A methionine in a helix of the target, a DMP19 family protein from Herbaspirillum, offered the starting nanobody both a nonpolar side chain to pack against and a backbone to hydrogen-bond with. Around it lay several glutamines and leucines, an arginine and a loop phenylalanine. The structures and outcomes described here were computed rather than measured, and remain plausible but untested predictions.

The target sequence was: MSDVERQYWAVGCLSGEVYNGGFDQYFYNSSGATYSAAVDGLKAMGATTSLLLLQQAKQMIFGFADVPEETRARRSIQMSVESDALQQRLDELDKQFWKDPDNLAMRSEKFAISHGLVRAE

The starting binder was: QVQLQESGGGLVQAGGSLRLSCAVSGITVSRNLMYWYRQAPGKQRELVAIILENGATTYADSAKGRFTISRDNTKNTVYLQMDNLKPEDTAVYYCNAFSGGKEYWGQGTQVTVSS

A model of the two together, with the target as the first chain:
Amino acid sequence: MSDVERQYWAVGCLSGEVYNGGFDQYFYNSSGATYSAAVDGLKAMGATTSLLLLQQAKQMIFGFADVPEETRARRSIQMSVESDALQQRLDELDKQFWKDPDNLAMRSEKFAISHGLVRAE
Amino acid sequence: QVQLQESGGGLVQAGGSLRLSCAVSGITVSRNLMYWYRQAPGKQRELVAIILENGATTYADSAKGRFTISRDNTKNTVYLQMDNLKPEDTAVYYCNAFSGGKEYWGQGTQVTVSS
Repeated sequence: MSDVERQYWAVGCLSGEVYNGGFDQYFYNSSGATYSAAVDGLKAMGATTSLLLLQQAKQMIFGFADVPEETRARRSIQMSVESDALQQRLDELDKQFWKDPDNLAMRSEKFAISHGLVRAE
Repeated sequence: QVQLQESGGGLVQAGGSLRLSCAVSGITVSRNLMYWYRQAPGKQRELVAIILENGATTYADSAKGRFTISRDNTKNTVYLQMDNLKPEDTAVYYCNAFSGGKEYWGQGTQVTVSS
């Protein structure tokens, strides 16, 4: 899978998980392994607000450390840092993401068409 | 021990400027999400500005274009430059740090903008 294909797929995974159950769910499920590609994809799409929301959620949970690729490792950290304060902060980020400040579906589709991942029309 | 200490608040007339400082010890400002919040009497605490570990910044709509968050990593200090102040900016301003499930608050500094 090319880098562009990984980025497109990763942004789709991010969006699907955050709309379903928020940033906490995104990292808790297997989709959390896509974090690095999602960051790169959001940058490439110019989705600046969504990128800043994702980076905040990552820092709030994982701190300065890299996001672990293994789902068990991510879940272990998420359980160890769980608190009412963290939940409130993640809820605030989820609400901002749900307002769709970058029109992410449109940006993702244009990115896919421009890179030949899907056919226009 | 972790400490966030705000300073620079005070009384200022509308249209004036203030610079708030948040001196931090026990944690590193470049390794934390650093926030400015404010709380006016009878209102919920609200976000004003964020600076991420990578230096990226974002602002609440009420602050955009008038306020600037910055930091000095060598002094381990975060700043809020507030220009063109309005009476509705009157509040206690709080410094906040968040990383890896850990949250720290300063005690706050009062900003009062007279009409």

Numbering runs sequentially along each chain and follows no antibody scheme. In the binder's CDR3, F98 rested on target M60, A85, L86 and R89, while G100 and G101 bonded to the target backbone at Q59 and M60. Binder N96 and E103 engaged target R89, and CDR1 and CDR2 covered target L52, Q55, Q56, Q59 and F64. Each round edited the best design so far, called the reference, and was judged against it.

Carrying Y35D, the first round's complex was predicted to be far less stable than the reference. Binder Y35, in CDR1, had hydrogen-bonded to target Q56, and the variant could not be placed reliably. Aspartate was probably too short to reach that partner, and it put a charge where an aromatic ring had been.

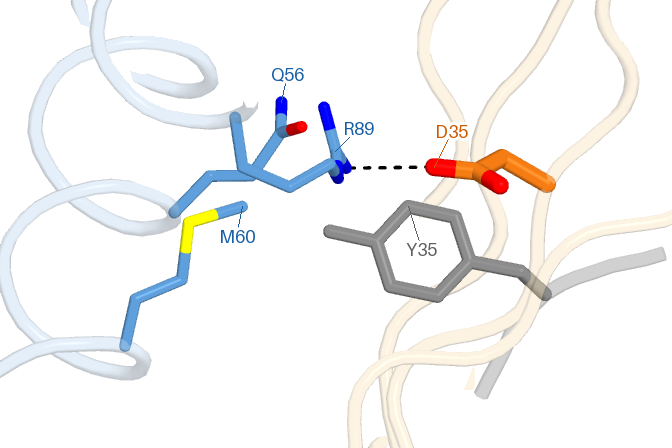
Y35D is shown with target Q56, M60 and R89, with the old side chain in gray, the new one in orange and target residues in blue. In every panel, a dashed line is a polar contact in that particular model; only those that persist from model to model count as bonds in the text.

Y35F, F98W and G100A, placed together in the reference, shifted predicted binding sharply for the worse. Without its hydroxyl, binder F35 lost the bond to target Q56. Binder W98 kept the old packing partners, but A100 lacked the backbone bonds to target Q59 and M60, and binder R31 lost its own bond to Q59. The larger ring may have displaced CDR3, although no single edit could be blamed.

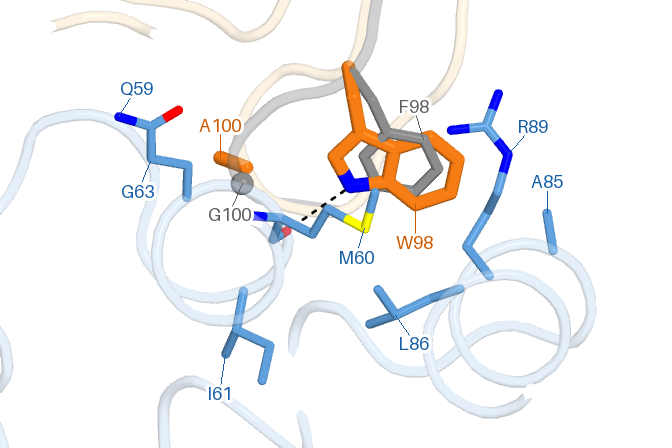
F98W and G100A are shown with target Q59, M60, A85, L86 and R89.

The computed verdict on G101L in round three was greatly reduced binding. Binder G101 had bonded backbone to backbone with target M60, and with leucine no dependable pose emerged. Such a close approach may leave little room for a side chain, or require a conformation that glycine adopts most easily.

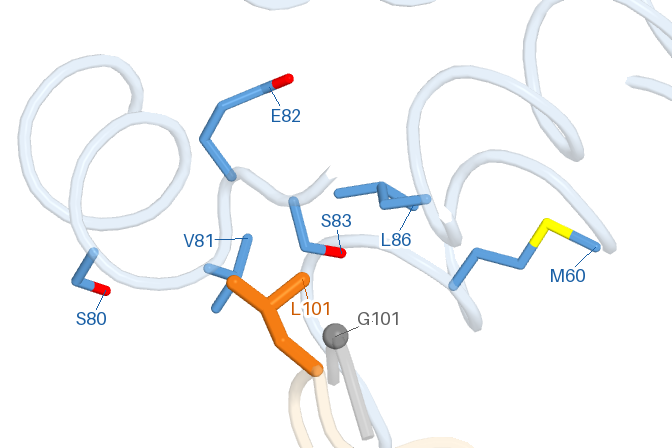
G101L is laid onto the earlier pose beside target M60, V81, S83 and L86.

With R31M, F98V and S99M, the modelled complex appeared far less stable than the reference. Binder R31 had contacted target Q59 and F64, and binder S99 had only grazed the site. The variant's position was uncertain, but valine seemed unlikely to cover the nonpolar patch under F98. Either new methionine could also have contributed.

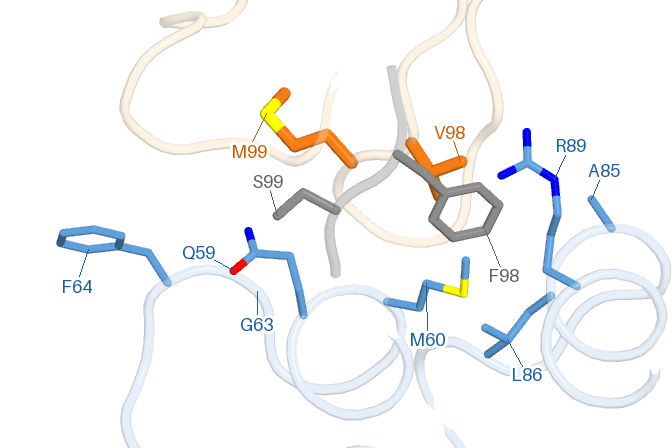
F98V and S99M are overlaid on the earlier pose near target Q59, M60, F64, L86 and R89.

Introducing Y35D and E53I in round five moved predicted binding in a strongly unfavorable direction. The edits removed the tyrosine that bonded to target Q56 and the CDR2 glutamate that lay against target F64, leaving no credible pose. Because Y35D had done comparable harm alone, the round revealed little about isoleucine.

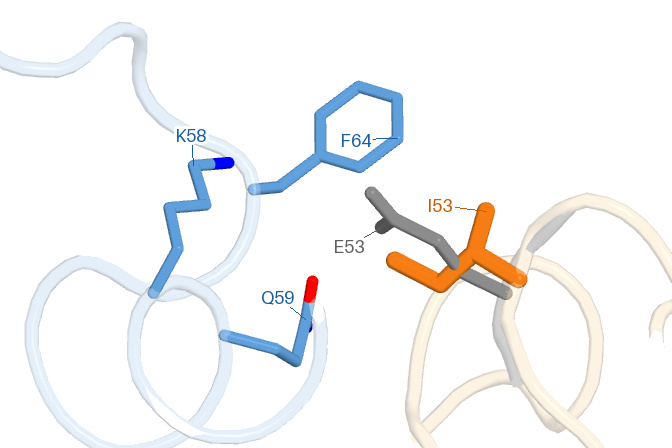
E53I is superimposed on the earlier pose with target K58, Q59 and F64.

For N54D, F98L and E103D, the verdict was much weaker predicted binding. Binder N54 had only brushed target Q55, whereas F98 and E103 both held target R89, by packing and by a salt bridge respectively. Leucine and aspartate preserved the general chemistry with less reach, which may have mattered, but the variant was too uncertainly placed to tell.

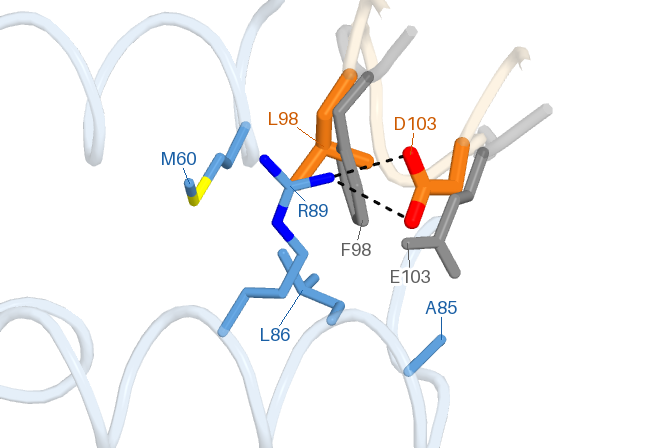
F98L and E103D are shown with target M60, A85, L86 and R89.

Bearing N32S, F98V and G101H, the complex of round seven was computed to be far less stable than the reference. Binder N32 had made only glancing contact with target Q59. The two CDR3 edits were likelier causes of the poorly defined pose, since they removed a ring from the side chain of target M60 and added bulk beside its backbone.

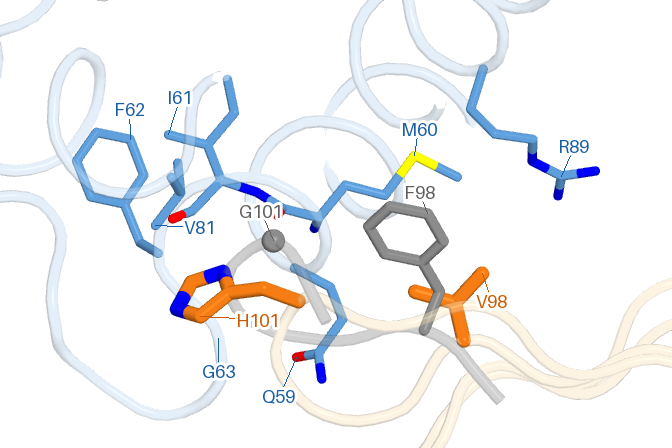
G101H and F98V are shown with target Q59, M60, I61, V81 and R89.

F98Y, G101I and E103Y, once in the reference, shifted expected binding steeply downward. No trustworthy arrangement was found. Tyrosine at binder position 103 could not keep the salt bridge to target R89, and the branched isoleucine may have crowded target M60. The effect of the new hydroxyl at position 98 could not be separated from these.

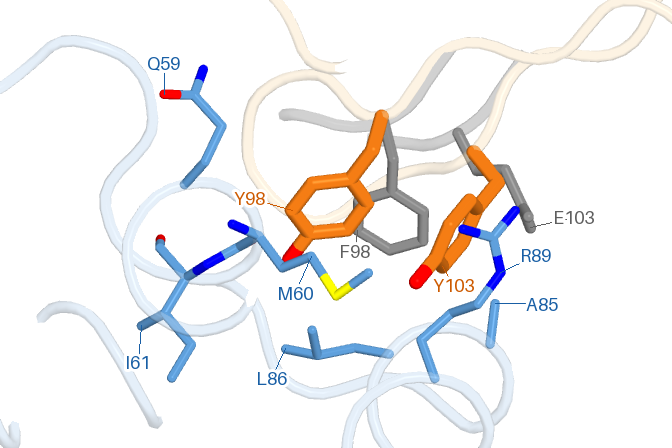
F98Y and E103Y are laid onto the earlier pose with target M60, A85, L86 and R89.

The verdict on S99A in round nine was a large loss of predicted binding. This CDR3 serine had lightly touched target Q59, M60, G63 and F64, and alanine kept no consistent contact. Such faint contacts did not explain so large a loss, and an effect on loop shape was one possibility. The starting design remained the reference.

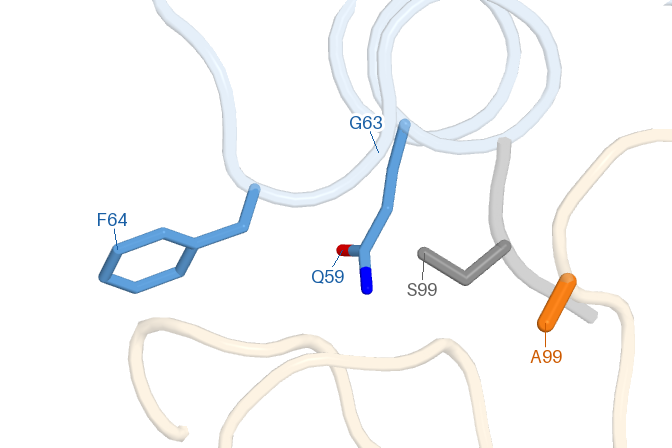
S99A is shown with target Q59, G63 and F64.

Carrying S99G and G100A, the modelled complex appeared more stable than the reference, and both edits were carried forward. Binder G99 only skimmed target Q59 and M60, while A100 retained the backbone bonds to both, although binder R31 lost its bond to Q59. No new contact at the edited positions explained the gain. Moving the flexible glycine one place earlier may have suited the turn, but neither edit was tested alone.

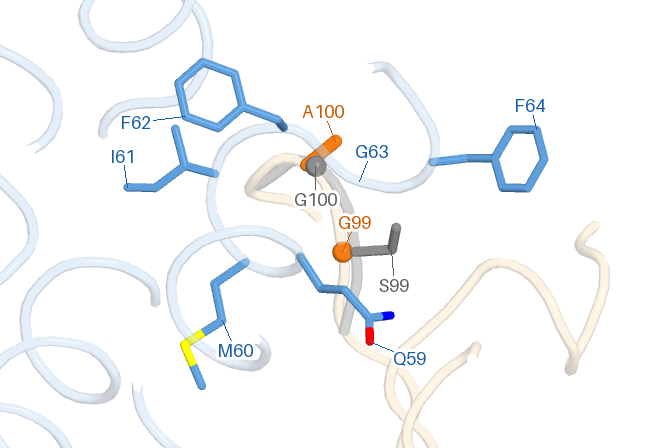
G100A and S99G are shown with the target stretch from Q59 to F64.

R31P and A56D, placed in this new reference, shifted predicted binding very unfavorably. Binder P31 still lay against target F64, but D56 lost the alanine's slight contact with target L52. Elsewhere, binder L33 and F98 gained backbone bonds to target Q59, while packing was lost at target Q56, M60 and R89. This suggested a less snug fit, caused perhaps by proline's rigidity or by the added charge.

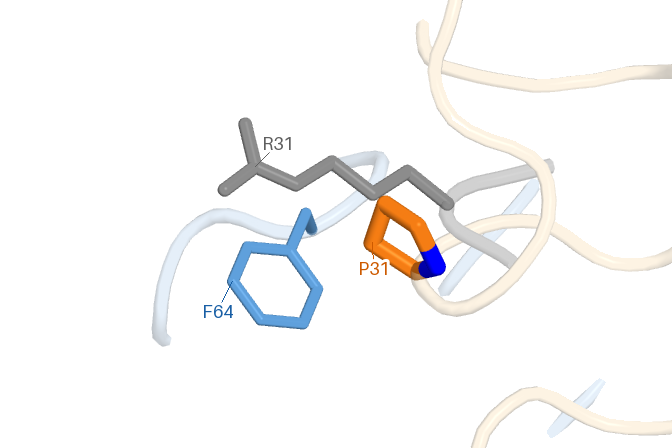
R31P is shown with target F64.

The computed verdict on E53D in round twelve was improved binding, and the edit joined the reference. By then, binder E53 formed a salt bridge with target K58 and a backbone hydrogen bond with target Q59. Aspartate gave up the bridge, kept that bond, and added another hydrogen bond to Q59 along with packing against target F64. The shorter side chain apparently suited these nearby partners well enough to outweigh the lost charge pair.

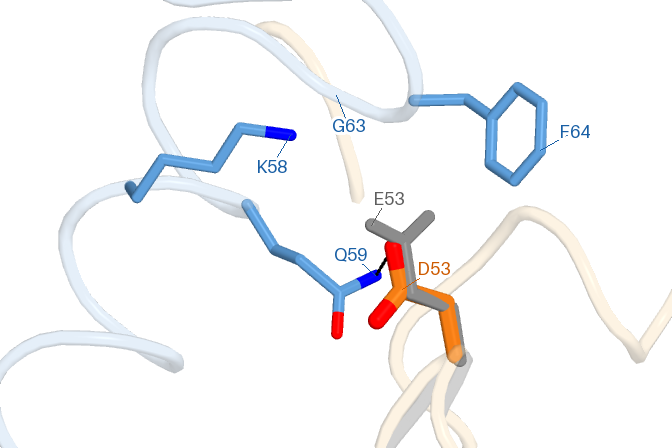
E53D is shown with target K58, Q59, G63 and F64.

With R31I, L52H and T57M, the complex was predicted to be much less stable than the reference. Binder I31 still met target F64, and M57 made no lasting contact. Binder H52 stayed against target L52 and Q56 but left Q55, and neighboring binder D53 lost its backbone bond to target Q59. A polar ring in place of leucine may have unsettled CDR2, a cost that a renewed bond from binder Y35 to target Q56 did not offset.

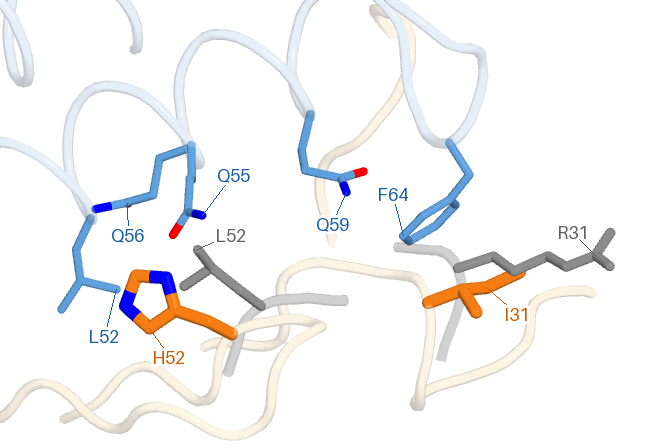
L52H and R31I are shown with target L52, Q55, Q56, Q59 and F64.

Adding N32Q, D53H and G101V to the reference lowered expected binding drastically. The variant had no well-defined pose. Histidine replaced the aspartate that bonded to target Q59, and valine put a branched side chain beside target M60. Either seemed a likelier cause than lengthening the lightly engaged binder N32.

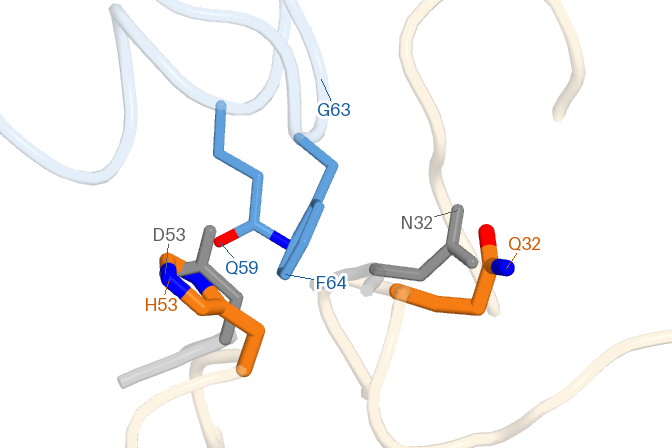
D53H and N32Q are shown with target Q59, G63 and F64.

The verdict on T57I in round fifteen was essentially unchanged predicted binding, and the edit was not kept. Threonine and isoleucine alike only grazed target L52 from this CDR2 position, which probably lay too near the rim for the exchange to matter. Packing between binder L52 and target L52 disappeared without evident cost.

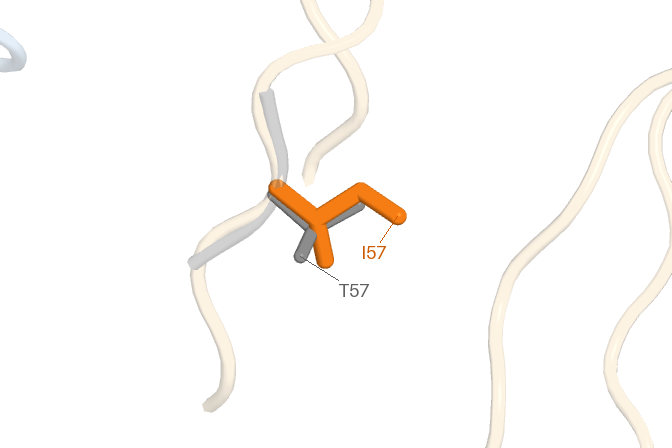
T57I is shown with no target residue near enough to draw.

Carrying T28L, N32Y and T58V, the modelled complex appeared more stable than the reference and replaced it. In CDR1, position 28 still had no steady contact, and Y32 touched target Q59 as lightly as asparagine had. In CDR2, V58 packed against target L52, which threonine had only brushed, while binder L52 gave up that contact. Exchanging a hydroxyl for a methyl plausibly suited the target leucine, although the gain belonged to the three edits together.

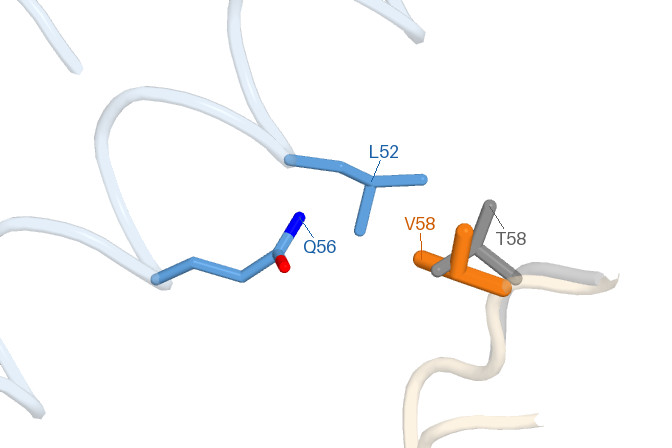
T58V is shown with target L52 and Q56.

G101F, placed in that reference, shifted predicted binding heavily for the worse. The ring found target V81, but the backbone bond to target M60 was gone. Binder L33 also left target Q56, and binder D53 lost a hydrogen bond to target Q59 and its packing on F64, although binder Y32 gained a backbone bond to Q59. Accommodating the ring seemed to disturb the wider interface.

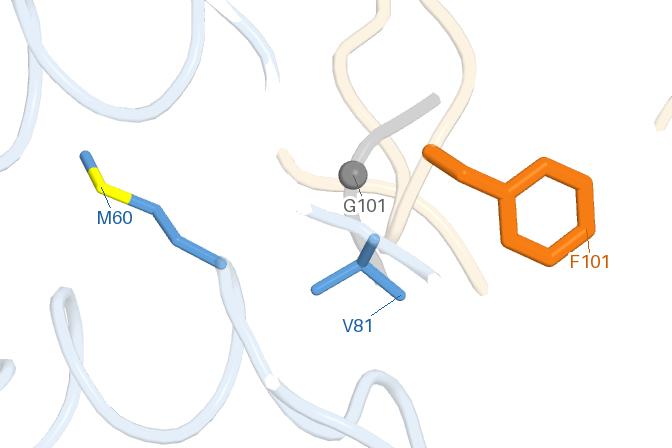
G101F is shown with target M60 and V81.

The best design was therefore that of round sixteen, which combined T28L, N32Y, E53D, T58V, S99G and G100A. It was predicted to bind far better than the start, and its interface was modelled with confidence.

Its sequence was: QVQLQESGGGLVQAGGSLRLSCAVSGILVSRYLMYWYRQAPGKQRELVAIILDNGATVYADSAKGRFTISRDNTKNTVYLQMDNLKPEDTAVYYCNAFGAGKEYWGQGTQVTVSS

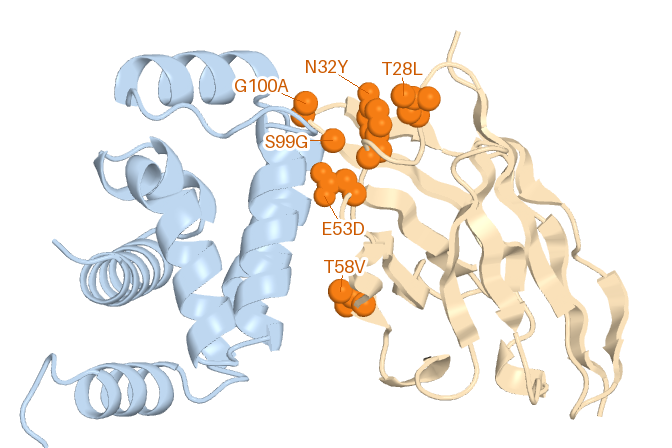
The whole final complex is shown with the target in pale blue, the binder in pale orange and side chains that differ from the start as orange spheres.

Overall, the predictions favored a binder whose CDR3 backbone bonded to target Q59 and M60, with glycine, alanine and glycine at positions 99 to 101. Binder F98 supplied an aromatic cover for target M60, A85 and L86, while the polar Y35 and N96 and the acidic E103 held target R89. A short acid at binder position 53 suited target Q59 and F64, with binder R31 also resting on F64 and N54 bonding to target Q55. Aliphatic side chains at binder positions 33, 52 and 58 lined the target helix from L52 to M60. The clearest things to avoid were bulk at binder position 101, aspartate at 35 and S99A on its own. Replacing binder R31, L52, F98 or E103 was also disfavored, though only ever in combination with other edits.